Variants of a three-helix minibinder against a DUF1266 domain-containing protein

The target is a DUF1266 domain-containing protein from Brevibacillus laterosporus, and the binder is a 63-residue minibinder.

Target sequence: MYLNTENWGIENKEDLLQSLQWLSKEGHRHSFDEMKFFLSTLSERDQLHYIESIPKTSEKYRDYRIVKAYMDRLPLAGIAAWDWGRYANLCRKGAFVGYLSDDEALKLAKQVAVIAQQQYSSWQGFGTSFLIGRQFWWAQTTSESAEKMARFARNLILHPNSLWNQLDWNLPLE

Starting binder sequence: MSKLEKEYEEFIKLAKKRGFSKRSLKEIKENLSEIIKDVDDPDEEEAVINMISFFRIYIFYKK

Co-folded model of the target and the binder:
């Protein structure tokens, strides 16, 4: 039995733990942060000039457009919430296929949830970062798909009847 | 039942076990039912499941 979700190629416990370690130490946030650092060394005029010099059909152009659009509106943790959501899902899937016990999966997921609590101050900040991270991760995200995901997150986070309104972001995970 | 619907039903069971009121659960089900109707792409499903998986951690620690 193996966990082979799209884009992971996990076939055993060792593969799962390697993917979890990569998400913990690097993740998709690393590429976002490198692009942000590069742009932050340029004036705004030179940032726009650089980006407009990239072929508009390329993934690089799209990626830099997303980074430029959001780099000044995210907390220092940037898009890390996307990596933490994927980490939590992999822990749960690992338990489902038997690579982790239920207790191991919860312990690992809790470790990144505690980190996320230190990096973000609210469900809204976490959710916004998560959505921007998804947009950055999925190079073929259409405006329609991005708007759909934003409405889902709004309903999950801000809707008065949502689960998120019943749990404090700072809930002690002990 | 879709993959996303199964995930939501599991979350509702867990929330009930962890002490969410009947009124809160009814409101949550209505909210989630609205979301499920609009998700028709596997990549959208996976993104919603990733977010819900993170939230699931909190449910285990709710007192």
């Amino acid at each position: 039995m193996y966990l082979n979700t799209e884009n992971w190629g996990i076939e055993n416990k060792e593969d799962l733990l390697q993917s979890l370690q990569w998400l913990s130490k690097e993740g998709h946030r690393h590429s976002f942060d490198e692009m942000k650092f590069f742009l932050s060394t340029l004036s705004e005029r030179d940032q726009l000039h650089y980006i407009e010099s990239i072929p508009k059909t390329s993934e690089k152009y799209r990626d830099y457009r997303i980074v430029k659009a959001y780099m000044d509106r995210l907390p220092l943790a940037g898009i890390a919430a996307w990596d933490w959501g994927r980490y939590a899902n992999l822990c749960r899937k690992g338990a489902f296929v038997g690579y982790l016990s239920d207790d191991e999966a919860l312990k690992l997921a809790k470790q990144v949830a505690v980190i996320a609590q230190q990096q973000y101050s609210s469900w809204q900040g976490f959710g916004t970062s998560f959505l921007i991270g998804r947009q950055f991760w999925w190079a073929q995200t259409t405006s329609e798909s991005a708007e759909k995901m934003a409405r889902f997150a709004r309903n999950l986070i801000l809707h008065p009847n949502s689960l998120w309104n019943q749990l404090d972001w700072n809930l002690p995970l002990e | 039942m879709s993959k996303l619907e199964k995930e939501y039903e599991e979350f509702i069971k867990l929330a009930k076990k962890r002490g969410f009121s009947k009124r809160s659960l009814k409101e949550i089900k209505e909210n989630l039912s609205e979301i499920i109707k609009d998700v028709d792409d596997p990549d959208e499903e996976e993104a919603v499941i990733n977010m819900i998986s993170f939230f699931r951690i909190y449910i285990f620690y709710k007192k």

Nobody has made or tested any binder described here; the structures, contacts and effects on binding are all computed predictions.

The first variant combined S24→T with A47→V. In the starting design, the first parent, S24 on the binder's second helix hydrogen-bonded to target Q166, while A47 on the third helix packed against target W82 and R134. Predicted binding was essentially unchanged, and the parent was kept. T24 made only marginal contact with Q166, and V47 kept R134 but lost W82. Both substitutions were small, which may be why so little changed.

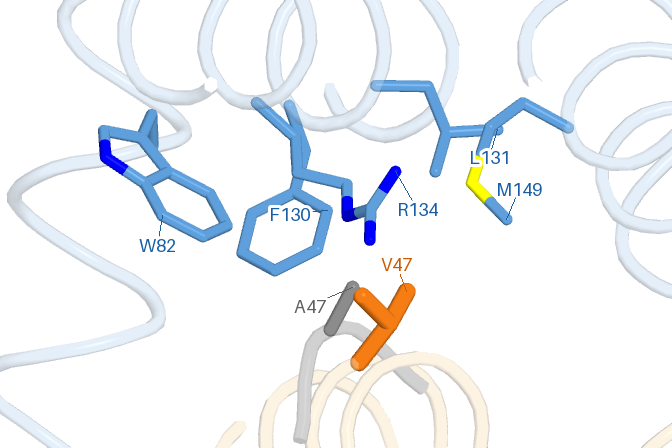
A47→V, with the old side chain in gray, the new one in orange and target residues including W82, F130, R134 and M149 in blue. Throughout, dashed lines are the polar contacts of just the one model drawn; some don't hold up in repeat predictions, and the text doesn't count them.

Next came A47→L + F54→R. A47 still touched target W82 and R134. F54, also on the third helix, sat among target W84, A113, A116, W123, F126 and W169. The pair was predicted to impair binding severely, and the parent stayed in place. The model no longer placed this binder reliably, so no new contacts can be read. A likely factor is the charge that R54 would bring to a largely nonpolar, aromatic pocket, though L47 was not tested apart from it.

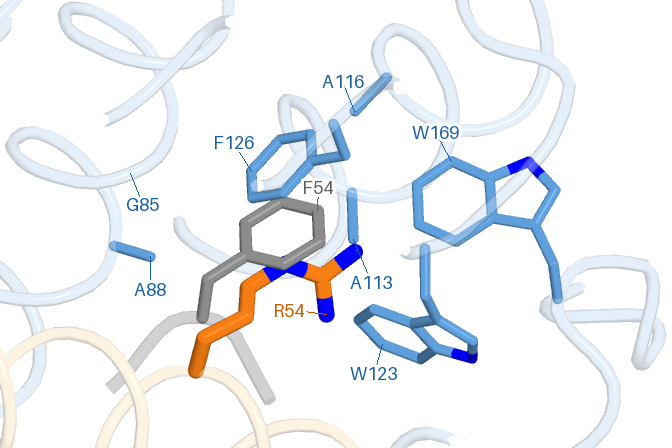
F54→R, with target residues including W84's neighbors G85 and A88, and A113, A116, W123, F126 and W169.

The following variant carried E27→Q + S53→K. E27, on the second helix, packed on target N161; S53, on the third, touched target A88 and N89 and hydrogen-bonded to R92. Predicted binding was strongly reduced, so the parent was retained. Q27 still packed on N161. K53 hydrogen-bonded to N89 but lay close to R92, and repulsion between these two positive charges is a plausible cause.

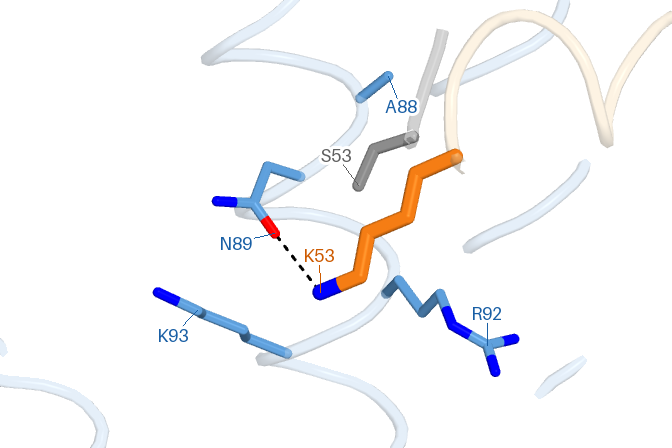
S53→K, shown with target residues A88, N89, R92 and K93.

M51→V + Y58→W changed two more positions on the third helix. M51 packed on target F130. Y58 packed on target Q117, W123, L167, W169, L171 and L173, with hydrogen bonds to Q117 and the backbone of W169. Predicted binding was about the same, and the parent did not change. V51 reached F130, F152, L156 and W164. W58 kept the packing and added A113, but lost the bond to Q117. Position 58 remained aromatic, which may explain the small effect.

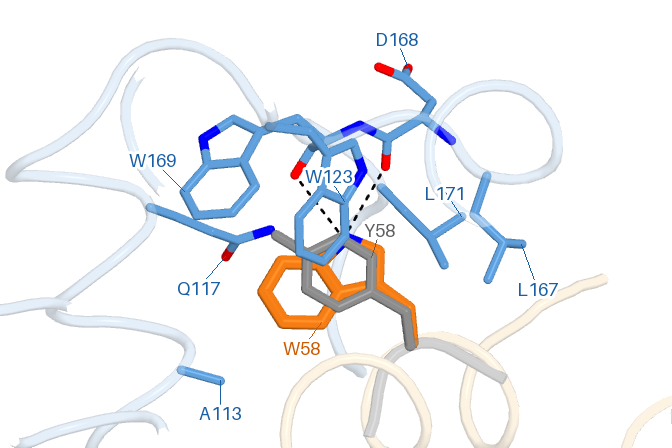
Y58→W, with target residues including A113, Q117, W123, L167, W169 and L171.

A47→T + Y58→F returned to two familiar positions, where A47 packed on target W82 and R134 and Y58 had the packing and hydrogen bonds just described. This variant was predicted to improve binding and became the new parent. T47 packed on F130, R134 and M149 and hydrogen-bonded to R134. F58 gave up its hydrogen bonds and L167, yet still packed on Q117, W123, W169, L171 and L173. The added polar contact at 47 may have helped, but the two effects cannot be separated.

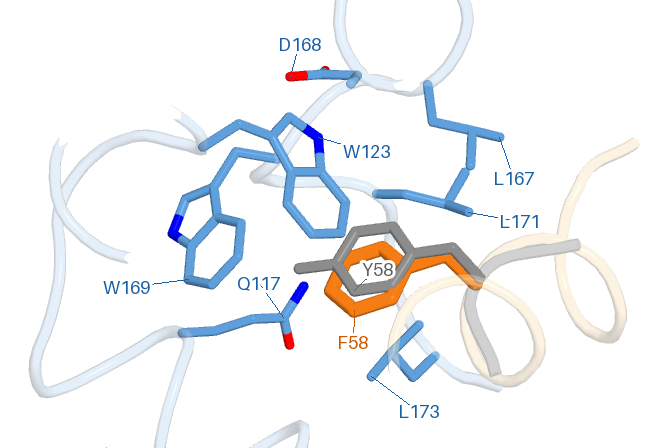
Y58→F, with target residues including Q117, W123, W169, L171 and L173.

The next pair was N50→D + K62→R. N50, on the third helix, packed on target G85, R86, N89 and F130 and hydrogen-bonded to N89; K62, near the binder's end, packed on target L167. Predicted binding was unchanged to any meaningful degree, and the parent carried on. Both new residues kept the contacts of the old ones, as might be expected from side chains of similar size and polarity.

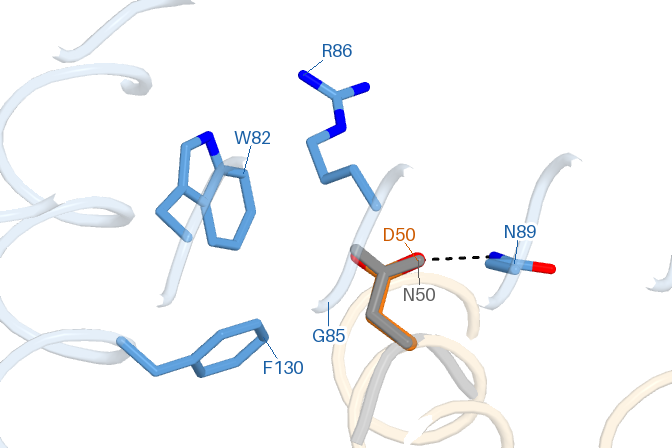
N50→D, with target residues W82, G85, R86, N89 and F130.

In E27→Y + M51→F, the old E27 packed on target N161, and M51 packed on target F130 and L156. Predicted binding improved, and this variant became the parent. Y27 hydrogen-bonded to the backbone of N155 and packed on H159, N161 and S162. F51 spread over F126, G127, F130, F152, L156, I157 and W164. Larger aromatic side chains probably buried more surface, although the pair does not show which one mattered more.

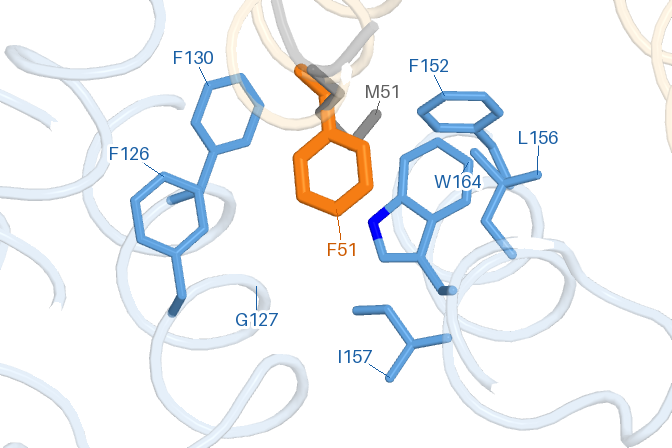
M51→F, with target residues including F126, F130, F152, L156, I157 and W164.

E44→Q + Y61→K came next, both on the third helix. E44 formed a salt bridge with target K148, hydrogen-bonded to S145 and packed on M149; Y61 packed on target L173 and E174. The variant was predicted to bind far more weakly, leaving the parent as it was. Q44 had only faint contact with R134 and K148, and K61 had no lasting contact with the target. Loss of the negative charge facing K148 may have contributed, but Y61→K cannot be excluded.

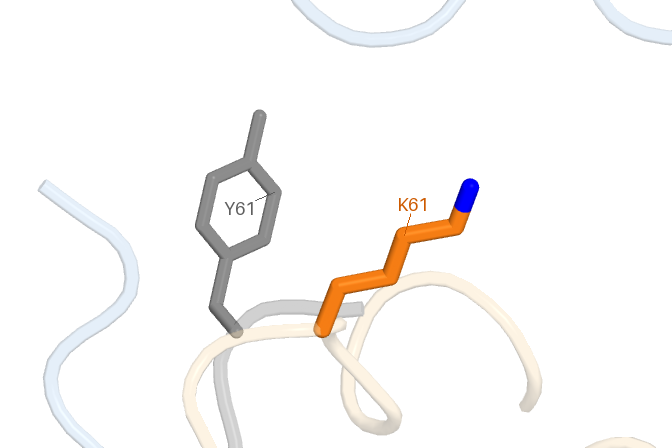
Y61→K, with the old binder laid onto the new pose; no target residue is close enough to be drawn.

Three substitutions on the third helix were then combined: E46→D + S53→K + F54→L. E46 formed a salt bridge with target K93, S53 packed on target A88 and N89, and F54 filled the pocket of W84, A88, A113, A116, W123, F126 and W169. Predicted binding was again greatly reduced, and the parent was kept. The model gave no trustworthy placement, so the contacts cannot explain the result. Leucine's smaller, nonaromatic side chain may have filled the pocket less well, but any of the three changes could be involved.

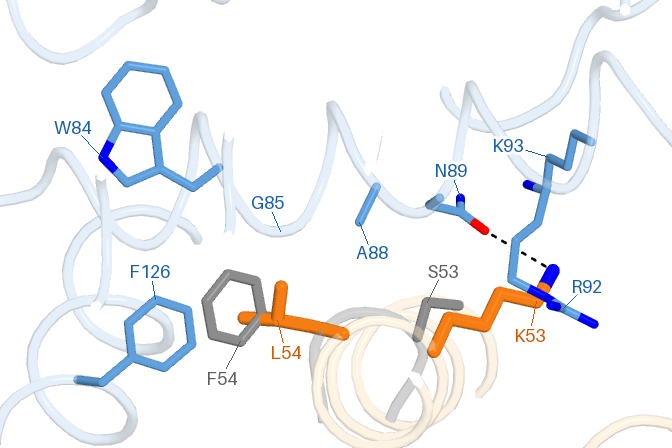
F54→L and S53→K, with target residues including W84, A88, N89, R92, K93 and F126.

N31→V + D43→E + N50→Y touched two helices. N31, on the second, only grazed target N155 and L156. D43, at the start of the third, packed on target W138, and N50 packed on G85, R86 and F130 and hydrogen-bonded to N89. The triple variant was predicted to improve binding and was carried forward as the parent. V31 packed on N155 and L156, E43 reached both W137 and W138, and Y50 added W82 to its packing while losing its hydrogen bond. Greater nonpolar contact is a reasonable explanation, with credit shared among the three.

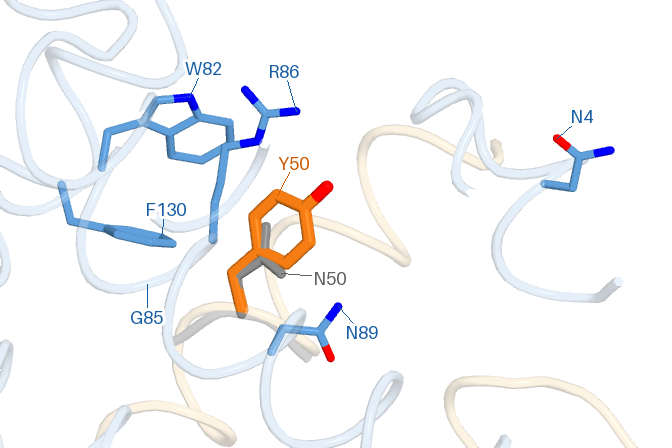
N50→Y, with target residues including W82, G85, R86, N89 and F130.

L25→V + D38→E altered the second helix. L25 had no lasting target contact, while the backbone of D38 hydrogen-bonded to target K148. Predicted binding stayed level, and so did the parent. V25 brushed L163. E38 kept the backbone bond, packed on F152 and formed a salt bridge with R151. That extra charge pairing brought no clear predicted gain, and the contacts do not say why.

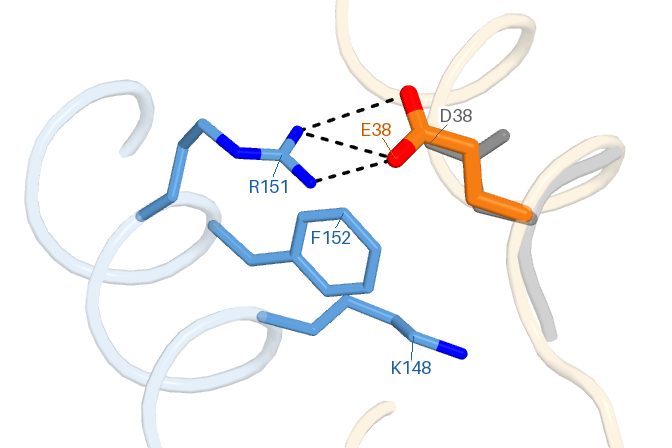
D38→E, with target residues K148, R151 and F152.

In S24→R + Y27→V, S24 hydrogen-bonded to target Q166 and the backbone of N161, and Y27 hydrogen-bonded to the backbone of N155 while packing on H159, N161 and S162. Predicted binding was reduced, and the parent remained. R24 kept Q166 but lost N161; V27 touched only N161. Valine is smaller and cannot form a side-chain hydrogen bond, which may account for part of the loss.

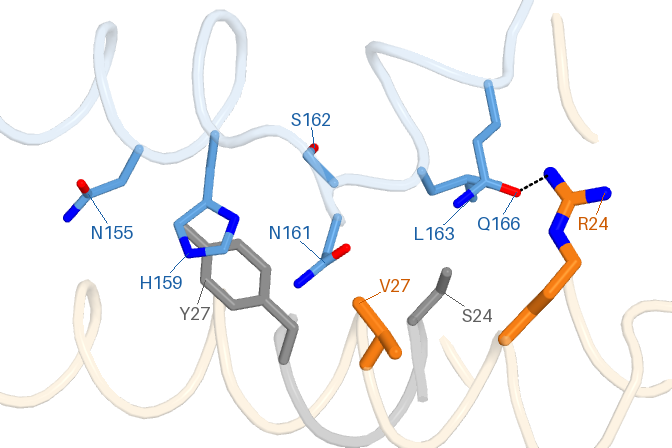
Y27→V and S24→R, with target residues including N155, H159, N161, S162 and Q166.

D41→E + E43→I followed, near the start of the third helix. D41 packed on target W138, and E43 packed on W137 and W138. The variant was predicted to bind about as well as the parent, which was not replaced. E41 scarcely met W138, while I43 held both tryptophans. Contact with these rings apparently did not require a charge at 43.

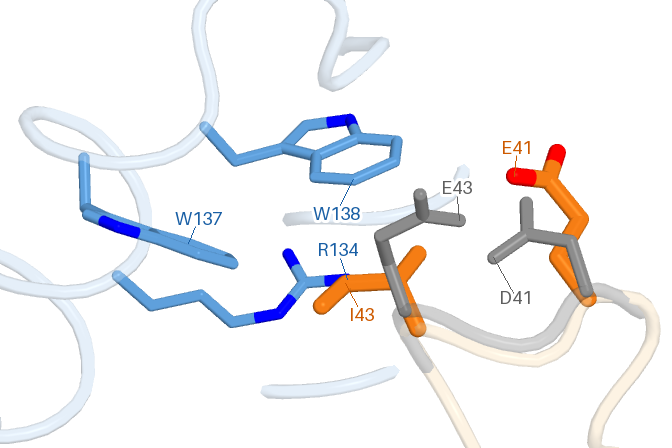
E43→I and D41→E, with target residues R134, W137 and W138.

D40→Q + Y61→E changed a loop residue and one near the end of the third helix. D40 formed a salt bridge with target K148 but lay near the like-charged E144; Y61 packed on target L106, K110, L173 and E174. Predicted binding showed no real change, and the parent was kept. Q40 only skimmed K148. E61 packed on K110 and L173 and formed a salt bridge with K110, which may have offset the packing it lost.

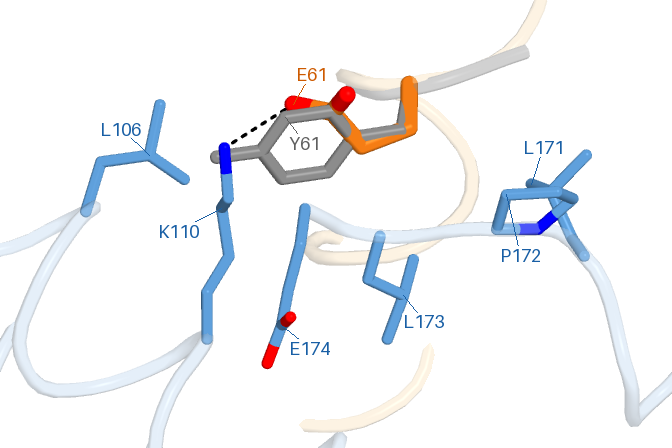
Y61→E, with target residues including L106, K110, L173 and E174.

With F51→H + I59→T, F51 packed on target F126, G127, F130, L156, I157 and W164, and I59 made slight contact with L163 and L167. Predicted binding was nearly the same, so the parent stood. H51 kept F130, I157 and W164, and T59 grazed L167. Histidine is still aromatic, which may have preserved enough of the packing.

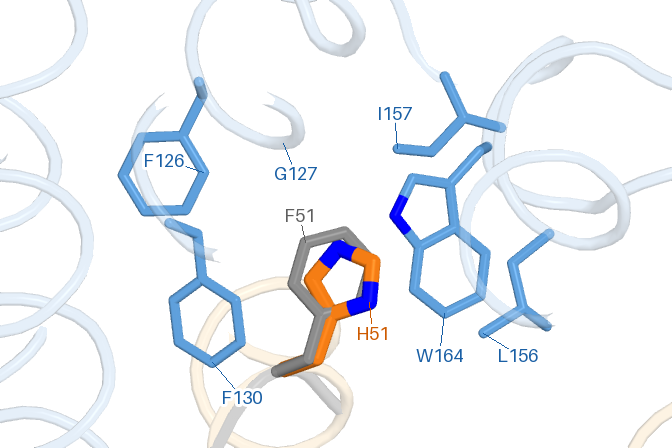
F51→H, with target residues including F126, F130, L156, I157 and W164.

V31→F + E44→H paired the second and third helices. V31 packed on target N155 and L156; E44 had its salt bridge with K148, its hydrogen bond to S145 and packing on K148 and M149. The variant was predicted to impair binding severely, and the parent was retained. F31 gained F152, and H44 still packed on K148 and M149 but lost both polar interactions. Losing the negative charge beside K148 is a plausible cause, though F31 was changed at the same time.

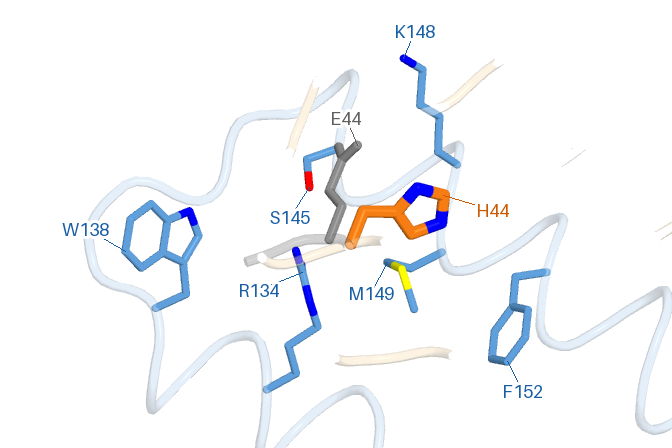
E44→H, with target residues including S145, K148, M149 and F152.

Y50→S + I57→Y changed two more third-helix residues. Y50 packed on target W82, G85, R86, N89 and F130, and I57 on A109 and A113. Predicted binding was unchanged overall, and the parent kept its place. S50 packed on G85 and F130 and hydrogen-bonded to N89. Y57 packed on A88, C91, A105, L106 and A109 and hydrogen-bonded to the backbone of R92. New contacts at 57 may have balanced the packing lost at 50.

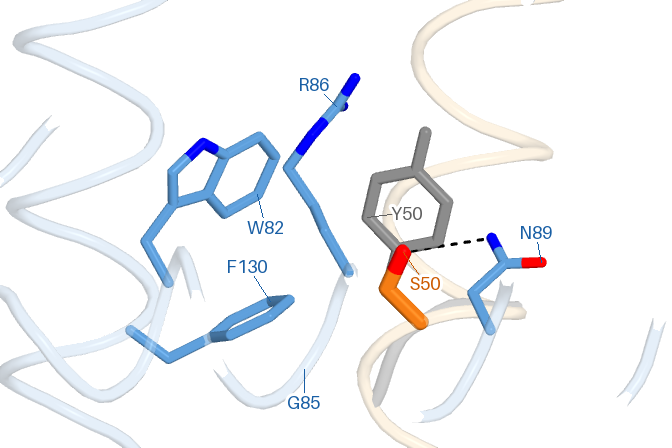
Y50→S, with target residues W82, G85, R86, N89 and F130.

The overall best design was therefore the variant that introduced N31→V + D43→E + N50→Y, which also carried E27→Y, A47→T, M51→F and Y58→F. Its predicted binding was far better than that of the starting design.

Best binder sequence: MSKLEKEYEEFIKLAKKRGFSKRSLKYIKEVLSEIIKDVDDPEEEETVIYFISFFRIFIFYKK

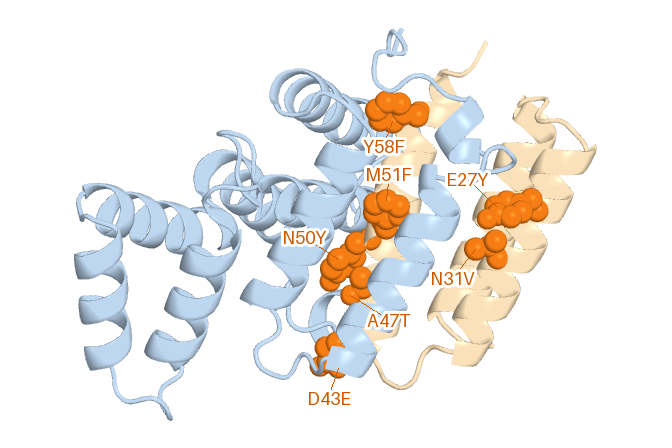
The whole complex, with the target in pale blue, the binder in pale orange and the side chains that differ from the start as orange spheres.

Taken together, the predictions favor a binder whose third helix carries most of the interface. Position 54 appears to need a large aromatic side chain for the target pocket around W84, W123, F126 and W169; arginine and leucine both appeared in severely weakened variants, though never alone. Position 58 accepted tyrosine, tryptophan and phenylalanine beside W123 and W169. Position 51 suits a broad nonpolar residue such as phenylalanine, but valine and histidine were tolerated in their pairs.

Glutamate is favored at 44, facing K148 and S145: both replacements came with large predicted losses, each alongside another change. Position 53 is best kept small, since lysine near R92 twice accompanied such losses. At 61, tyrosine or glutamate fits beside K110, while lysine is suspect. On the second helix, tyrosine at 27 and valine at 31 are favored near N155. Threonine at 47 and tyrosine at 50 belonged to improved variants, but position 50 also tolerated smaller polar residues. The main things to avoid are charge in the aromatic pocket, added positive charge near R92 and loss of the negative charge facing K148.